The target is a PadR family transcriptional regulator from Alphaproteobacteria: MLTTNEQMVMLAISRCGRQAYGLSIQDEMKAHGHAMTLGVLYTVLARLERRQLVHHRDGDATPERGDRAKRFYALTGAGARELRGVLRILDGLRSGPYAPQGA

The starting nanobody, numbered sequentially along its chain: QVQLQESGGGSVQPGGSLTLSCAASGYSDSIVGMGWFRQAPGKENEGVAAINFILSKTTYADSVKGRFTISRDNAKDTVYLRMNSLKPEDTAIYYCASELGDYSWSYSYDYWGQGTQVTVSS

Structure prediction before any mutation:
């Protein structure tokens, strides 16, 4: 089961597209009202990677100056399945029939 | 692994409507997006509409905005393209395509259907 932090990080990865790395993921979450420290973010990313729900590549196919290659993240197929499963449930609860009071 | 099956193509008069559907099977739970593309004779392949399954965002080519609507069933890996106010310029083979969340770093479409013909005859 995905924790709230795992869901938010995975959604932020999806929003960053091909540019999902530590600072960009953090900035995306901050832009939507969630201030997660980089330390917490890397802990969540490490857990997601151990669960094979995300994976990474380091930037530049050949060594580039500058160097600390950025570590880019993307959802795996399993990660996409897990996240879609949770989002399907949440979307159903948000948009399903309900009995409003005083209507 | 992912198989895409289009249906709903055919011939209509200008101003008519058609709805295309595309059913995904196989590793369809890993799909992160699906889109419709078209190719008219002598023209390059053109993106028509796309939907992101994670973000629930849709995009459209300018030539079809306001006339075409992409949607999906909430519980299925099936997308629809509702095409209204069809013009002869919409005549093409329409292809469904999907993007998976496994090892794809390009956000390119990995799997393609066989295509379905849409003909808008004057």
């Amino acid at each position: 089961m995905l924790t709230t932090n795992e869901q938010m990080v995975m959604l932020a990865i999806s929003r960053c597209g091909r540019q999902a790395y530590g600072l960009s993921i953090q900035d995306e979450m901050k832009a939507h009202g969630h201030a997660m420290t980089l330390g917490v973010l890397y802990t969540v990313l490490a857990r997601l990677e151990r669960r094979q729900l995300v994976h990474h590549r380091d930037g530049d196919a050949t060594p580039e100056r500058g160097d600390r290659a950025k570590r880019f993240y993307a959802l795996t197929g399993a990660g996409a399945r897990e996240l879609r499963g949770v989002l399907r449930i949440l979307d159903g609860l948000r948009s399903g029939p309900y009995a409003p009071q005083g209507a | 692994q992912v198989q895409l099956q289009e249906s709903g193509g055919g011939s209509v008069q200008p101003g008519g409507s058609l709805t295309l559907s595309c059913a995904a099977s196989g590793y369809s739970d890993s799909i992160v997006g699906m889109g419709w593309f078209r190719q008219a004779p002598g023209k390059e392949n053109e993106g028509v509409a796309a939907i992101n399954f994670i973000l629930s965002k849709t995009t459209y080519a300018d030539s079809v905005k306001g006339r075409f609507t992409i949607s999906r069933d909430n519980a299925k890996d099936t997308v629809y393209l509702r095409m209204n106010s069809l013009k002869p310029e919409d005549t093409a083979i329409y292809y469904c395509a999907s993007e998976l969340g496994d090892y794809s770093w390009s956000y390119s479409y990995d799997y393609w259907g066989q295509g379905t013909q849409v003909t808008v005859s004057s």

All structures and outcomes here were computed, so any statement about binding is a prediction rather than a measurement.

## Step 1: S28T + I54V

The binder's Ser28, in CDR1, made a backbone hydrogen bond to target Arg84, while Ile54 in CDR2 rested against the target's helical residues Ser14, Leu83 and Arg84. The double mutant was inferior by the score and had no reliable pose. Valine may have been too short for that patch, or branched threonine may have strained CDR1. Neither mutation was kept.

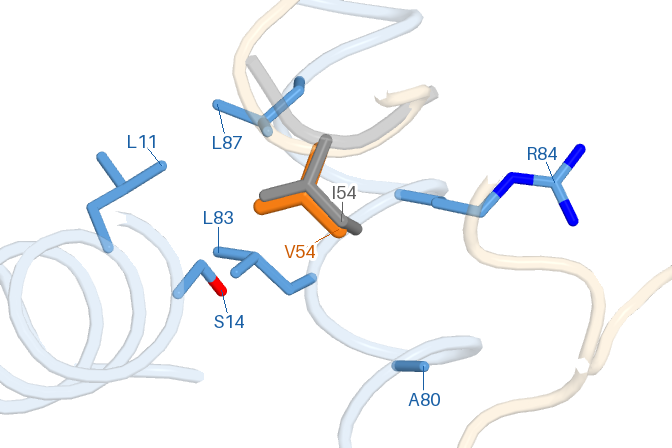
I54V near target Leu11, Ser14, Ala80, Leu83, Arg84 and Leu87, with the old side chain gray, the new one orange and the target's residues blue. Here and below, any dashes link polar atoms that lie close in one sampled model; the description keeps to bonds found in a majority of the models.

## Step 2: E99K

Glu99 in CDR3 had no persistent contact with the target. Reversing its charge proved superior by the score, and E99K entered the baseline. Lys99 made no lasting contact either, although binder Ile54 now also reached target Leu75. The effect may have been indirect, through loop shape, but the contacts did not settle this.

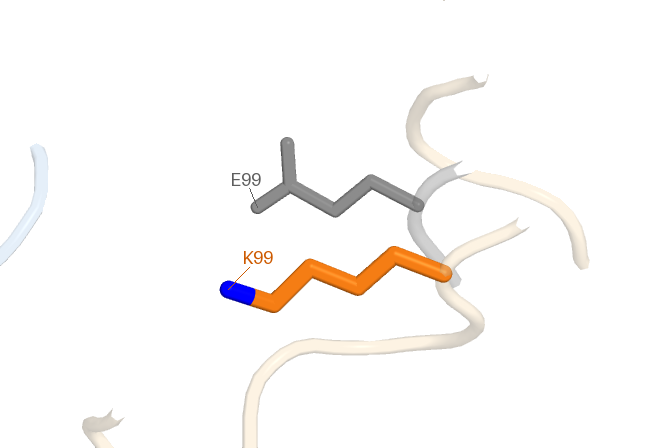
E99K, with no target residue close enough to draw.

## Step 3: S28A

This mutation removed the hydroxyl from Ser28, whose backbone bonded to target Arg84. The score was essentially unchanged, and serine stayed. Ala28 made the same bond, as expected for a contact that uses the main chain.

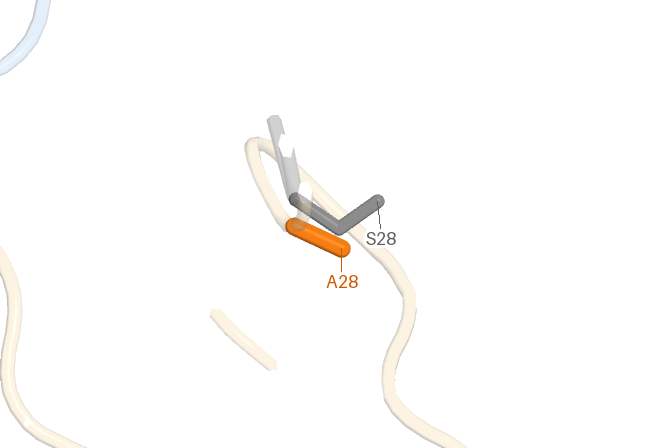
S28A, with no target residue within drawing range.

## Step 4: D29W + W105N

Asp29 in CDR1 lay against target Arg81 and bonded to Arg84 through its backbone. Trp105 in CDR3 covered the target's strand residues His56, Arg57, Phe72, Tyr73 and Ala74. By the score, the pair was far inferior and was dropped.

No dependable pose emerged. Asparagine cannot replace an indole's broad surface, and tryptophan at 29 put bulk where an acid had sat near two arginines. Either could have been responsible.

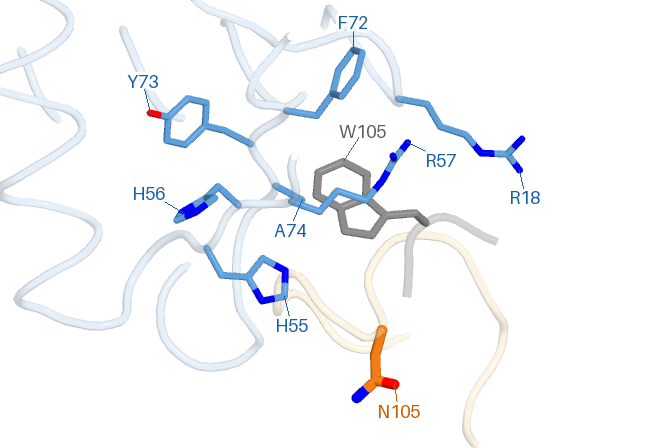
W105N, with the variant laid onto the earlier pose, beside target Arg18, His55 to Arg57 and Phe72 to Ala74.

## Step 5: G101Y

Gly101 in CDR3 only grazed target Leu75, Thr76 and Gly77. Tyrosine here was inferior by the score, so glycine remained. The ring merely brushed Gly77, while binder Ser30 lost its hydrogen bond and packing with that residue, and binder Ile54 lost target Ser14. The added bulk probably nudged the neighboring loops out of place.

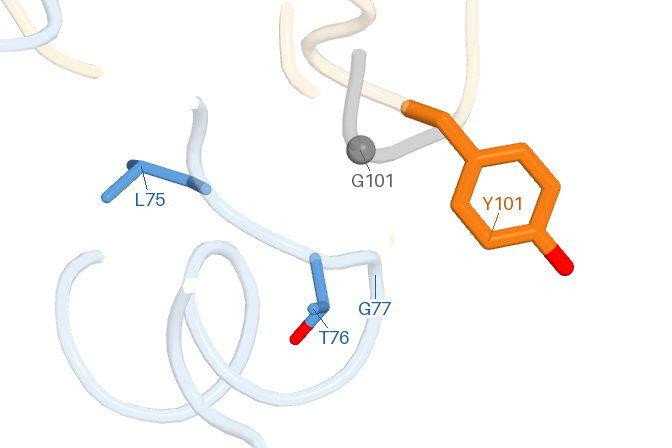
G101Y beside target Leu75, Thr76 and Gly77.

## Step 6: I31F + Y107W

Ile31 in CDR1 bonded to target Arg84 through its backbone, and Tyr107 in CDR3 both packed against and hydrogen-bonded to Arg18, in a target loop. The variant scored level with the baseline and was not adopted.

Phe31 kept the backbone bond, and Trp107 kept the packing without the hydrogen bond. Binder Trp105 lost contact with target Tyr73. The larger side chains apparently fitted but offered no net gain.

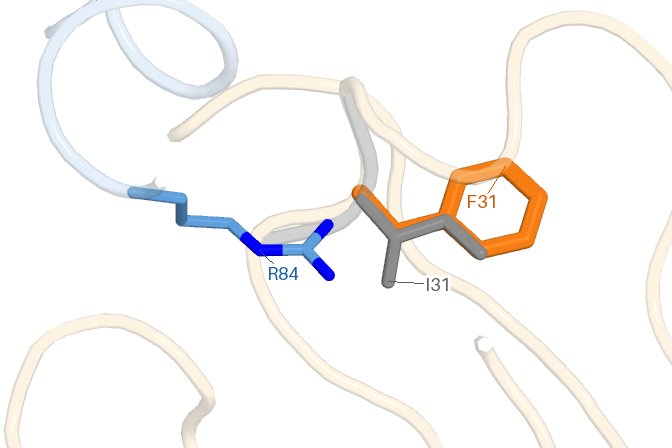
I31F next to target Arg84.

## Step 7: D102K

Asp102 in CDR3 made only glancing contact with His55 and Leu75 on the target's strands. The lysine variant came out far inferior by the score and was discarded. It had no trustworthy pose to inspect. A positive charge may have been unwelcome near this arginine-rich surface, or aspartate may have helped shape CDR3.

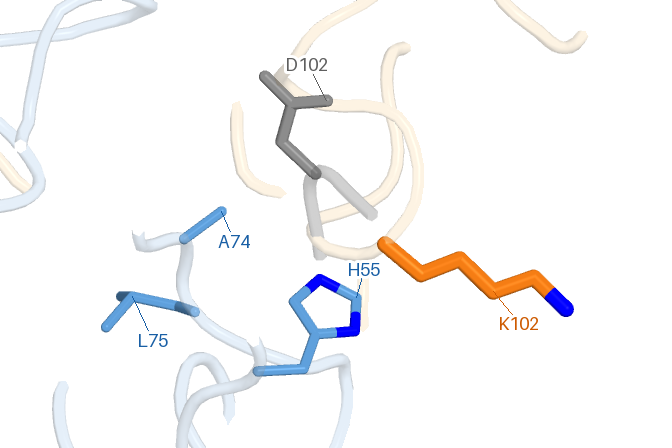
D102K near target His55, Ala74 and Leu75.

## Step 8: S30E + V32I

In CDR1, Ser30 sat against target Gly77 and hydrogen-bonded to its backbone, while Val32 just reached Ala80 on the same helix. Together the mutations were superior by the score, and both joined the baseline.

Glu30 stayed against Gly77 and formed a salt bridge with target Arg81, while Ile32 still touched Ala80 only lightly. An acid suits this basic helix, and isoleucine might fill space a little better, but this step could not divide the credit.

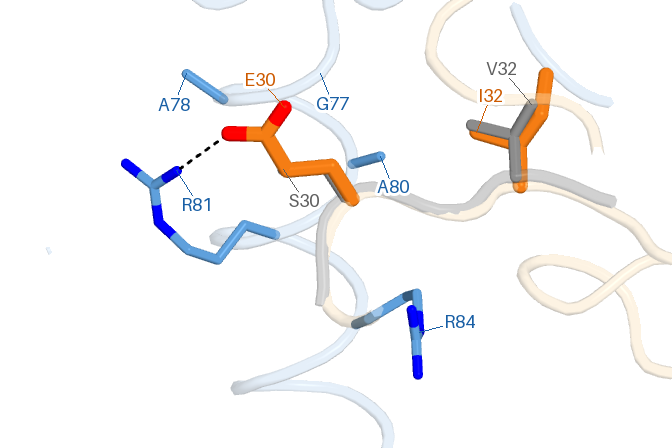
S30E + V32I along target Gly77, Ala78, Ala80, Arg81 and Arg84.

## Step 9: Y107F

Tyr107 lay against target Arg18. Removing its hydroxyl made no real difference to the score, and tyrosine was retained. Phe107 packed in the same place, suggesting that the ring, which can lie flat against an arginine, mattered more than the hydroxyl.

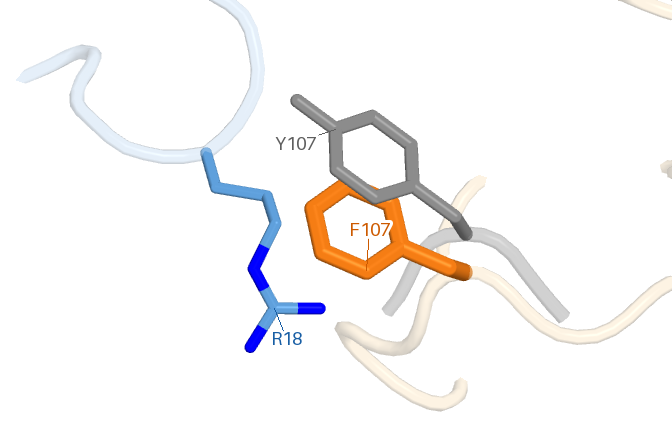
Y107F against target Arg18.

## Step 10: I54Y + Y107E

Ile54 nestled among target Ser14, Leu75, Leu83 and Arg84, and Tyr107 rested on Arg18. This combination was far inferior by the score, leaving the baseline as it was.

The model found no convincing pose. Tyrosine may have overfilled the partly hydrophobic pocket around position 54, while glutamate gave up the ring at 107. Offering Arg18 an opposite charge was not enough to rescue the pair.

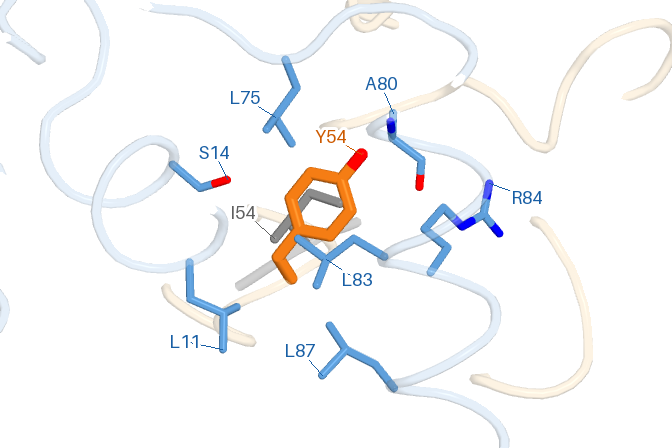
I54Y among target Leu11, Ser14, Leu75, Ala80, Leu83, Arg84 and Leu87.

## Step 11: E30Q

Glu30 touched target Gly77 and formed the salt bridge with Arg81. Its neutral counterpart scored about the same, so glutamate stayed.

Gln30 kept the Gly77 contact but lost the salt bridge, and a main-chain hydrogen bond between binder Asp102 and target Leu75 also disappeared. The charge therefore seemed dispensable. The gain in step 8 may have owed more to side-chain length at 30, or to Ile32.

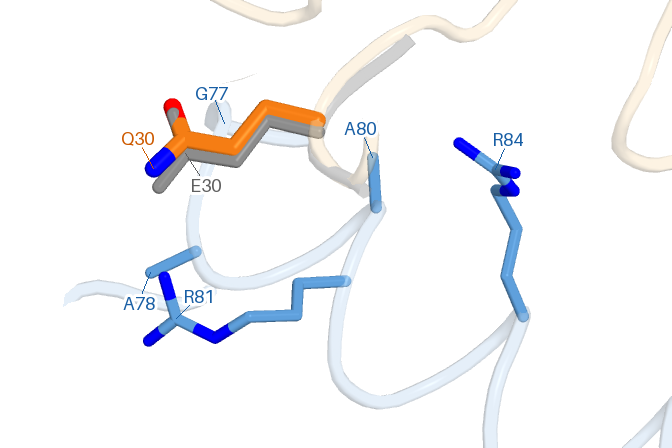
E30Q near target Gly77, Ala78, Ala80, Arg81 and Arg84.

## Step 12: F53D + Y107K

Phe53 in CDR2 leaned on target Arg84, as Tyr107 did on Arg18. Replacing both rings with charges was inferior by the score, and neither change was carried forward.

Asp53 formed a salt bridge with Arg84, and binder Ile54 gained target Ala80, but Lys107 hardly reached the like-charged Arg18. Arg84 lost its bond to the binder's Ser28 backbone and its salt bridge with framework Asp77, and binder Asp102 lost its bond to target Leu75. Asp53 may have competed with Arg84's existing partners, though Lys107 could also explain the decline.

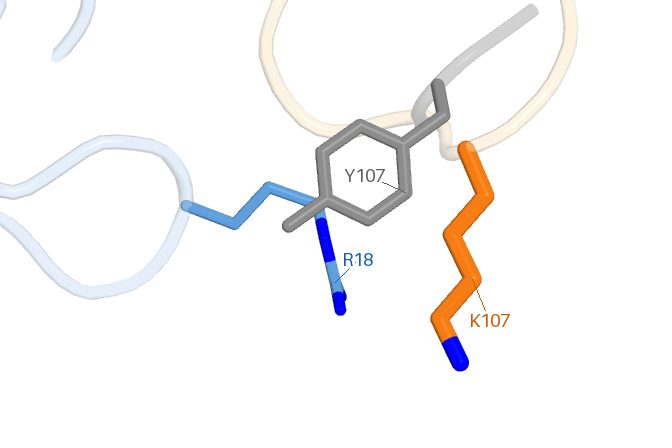
Y107K beside target Arg18.

## Step 13: D102K on the updated baseline

In this baseline, the backbone of Asp102 hydrogen-bonded to target His55 and to the main chain of Leu75. Lysine was again inferior by the score, though less severely, and was rejected.

Lys102 lost both bonds and only skimmed target His55, Leu75, Thr76 and Gly77. Since lysine has the same backbone atoms, the side chain probably influenced where the loop sat against the strands.

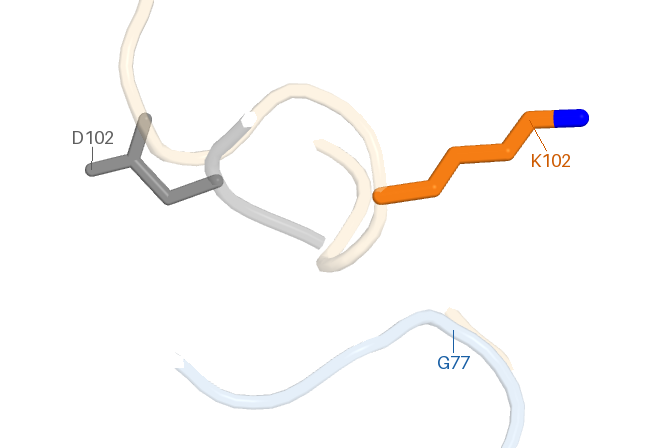
D102K near target Gly77, with the old binder laid onto the new pose.

## Step 14: G33V

Gly33, at the end of CDR1, had no consistent target contact. The score rated valine superior, and G33V became part of the baseline. Val33 made no steady contact either, but the backbone of framework Asn74 gained a hydrogen bond to target Arg88. Valine may have stiffened the loop or improved packing within the nanobody.

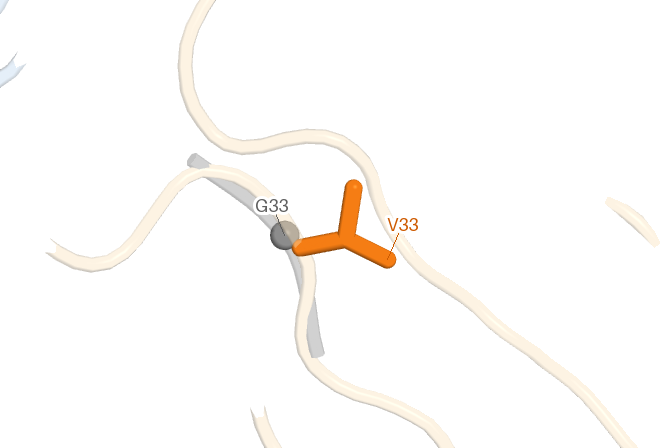
G33V, with no target residue near enough to show.

## Step 15: I31P

Ile31 contributed one of CDR1's backbone bonds to target Arg84. With proline there, the design was far inferior by the score, and isoleucine was kept.

Pro31 retained that bond, but binder Ser28 and Asp29 lost theirs, and Asp29 also left target Arg81. Binder Glu30 gained packing on Arg84 and salt bridges with target Arg84 and Arg88. Proline's constrained backbone probably reshaped CDR1, and the new ion pairs did not compensate.

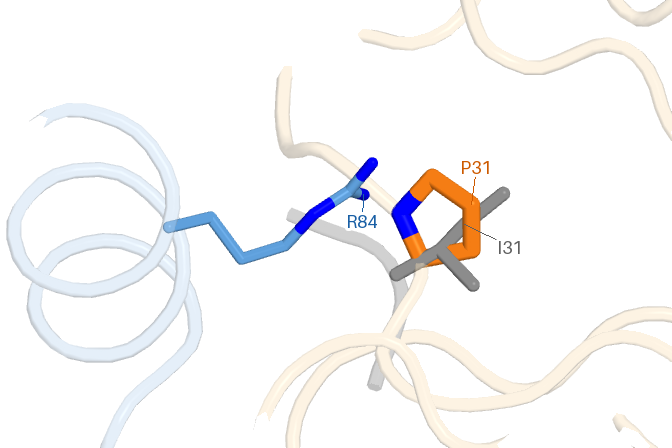
I31P beside target Arg84.

## Step 16: F53L

Phe53 packed against target Arg84. Leucine was roughly tied with it by the score, so phenylalanine remained. Leu53 made the same contact, although binder Asn74 lost its bond to target Arg88. A nonpolar side chain seemed sufficient here, aromatic or not.

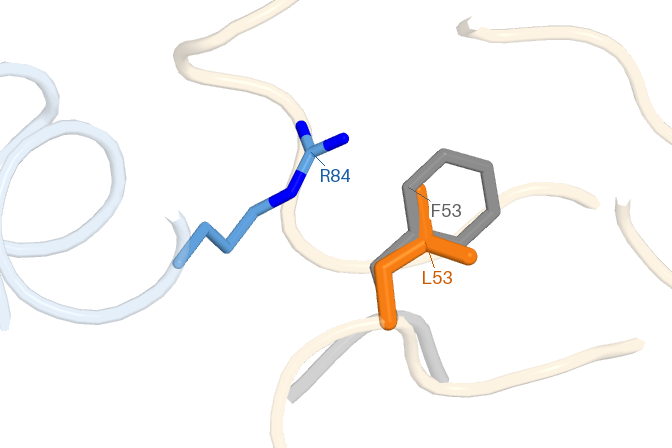
F53L against target Arg84.

## The resulting design and the target's preferences

The best design carried S30E + V32I + G33V + E99K. It was far superior to the start by the score, with a moderately confident predicted interface.

Its sequence: QVQLQESGGGSVQPGGSLTLSCAASGYSDEIIVMGWFRQAPGKENEGVAAINFILSKTTYADSVKGRFTISRDNAKDTVYLRMNSLKPEDTAIYYCASKLGDYSWSYSYDYWGQGTQVTVSS

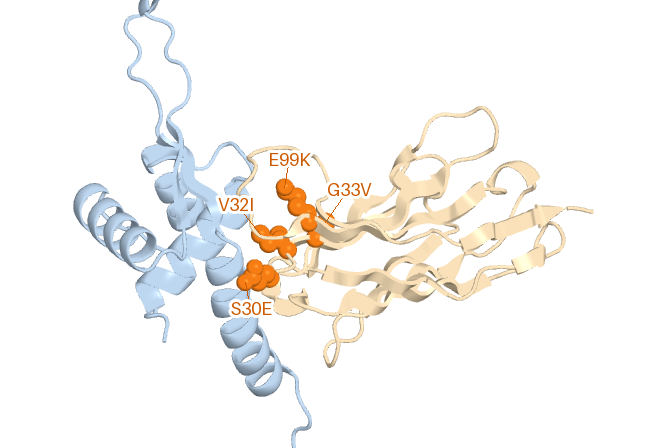
The final complex, with the target pale blue, the binder pale orange and side chains that differ from the start as orange spheres.

The predictions favor a binder that surrounds target Arg84 with backbone bonds from positions 28, 29 and 31, nonpolar packing from 53 and 54, and a salt bridge from Asp77. CDR1 shape appears to matter more than added charge pairs: Ala28, Gln30 and Leu53 were tolerated, whereas Pro31 was not. Isoleucine is the safest choice at 54, although its replacements were tested only in pairs.

In CDR3, the predictions favor glycine at 101, aspartate at 102 and an aromatic ring at 107 against target Arg18. Trp105 is worth keeping across the target's strands, though it too was never changed alone. Val33 and Lys99 helped without steady target contacts, so supporting positions deserve attention.

Avoid proline at 31, tyrosine at 101 and lysine at 102. Be wary of trading nonpolar packing for charges, even against this target's many arginines.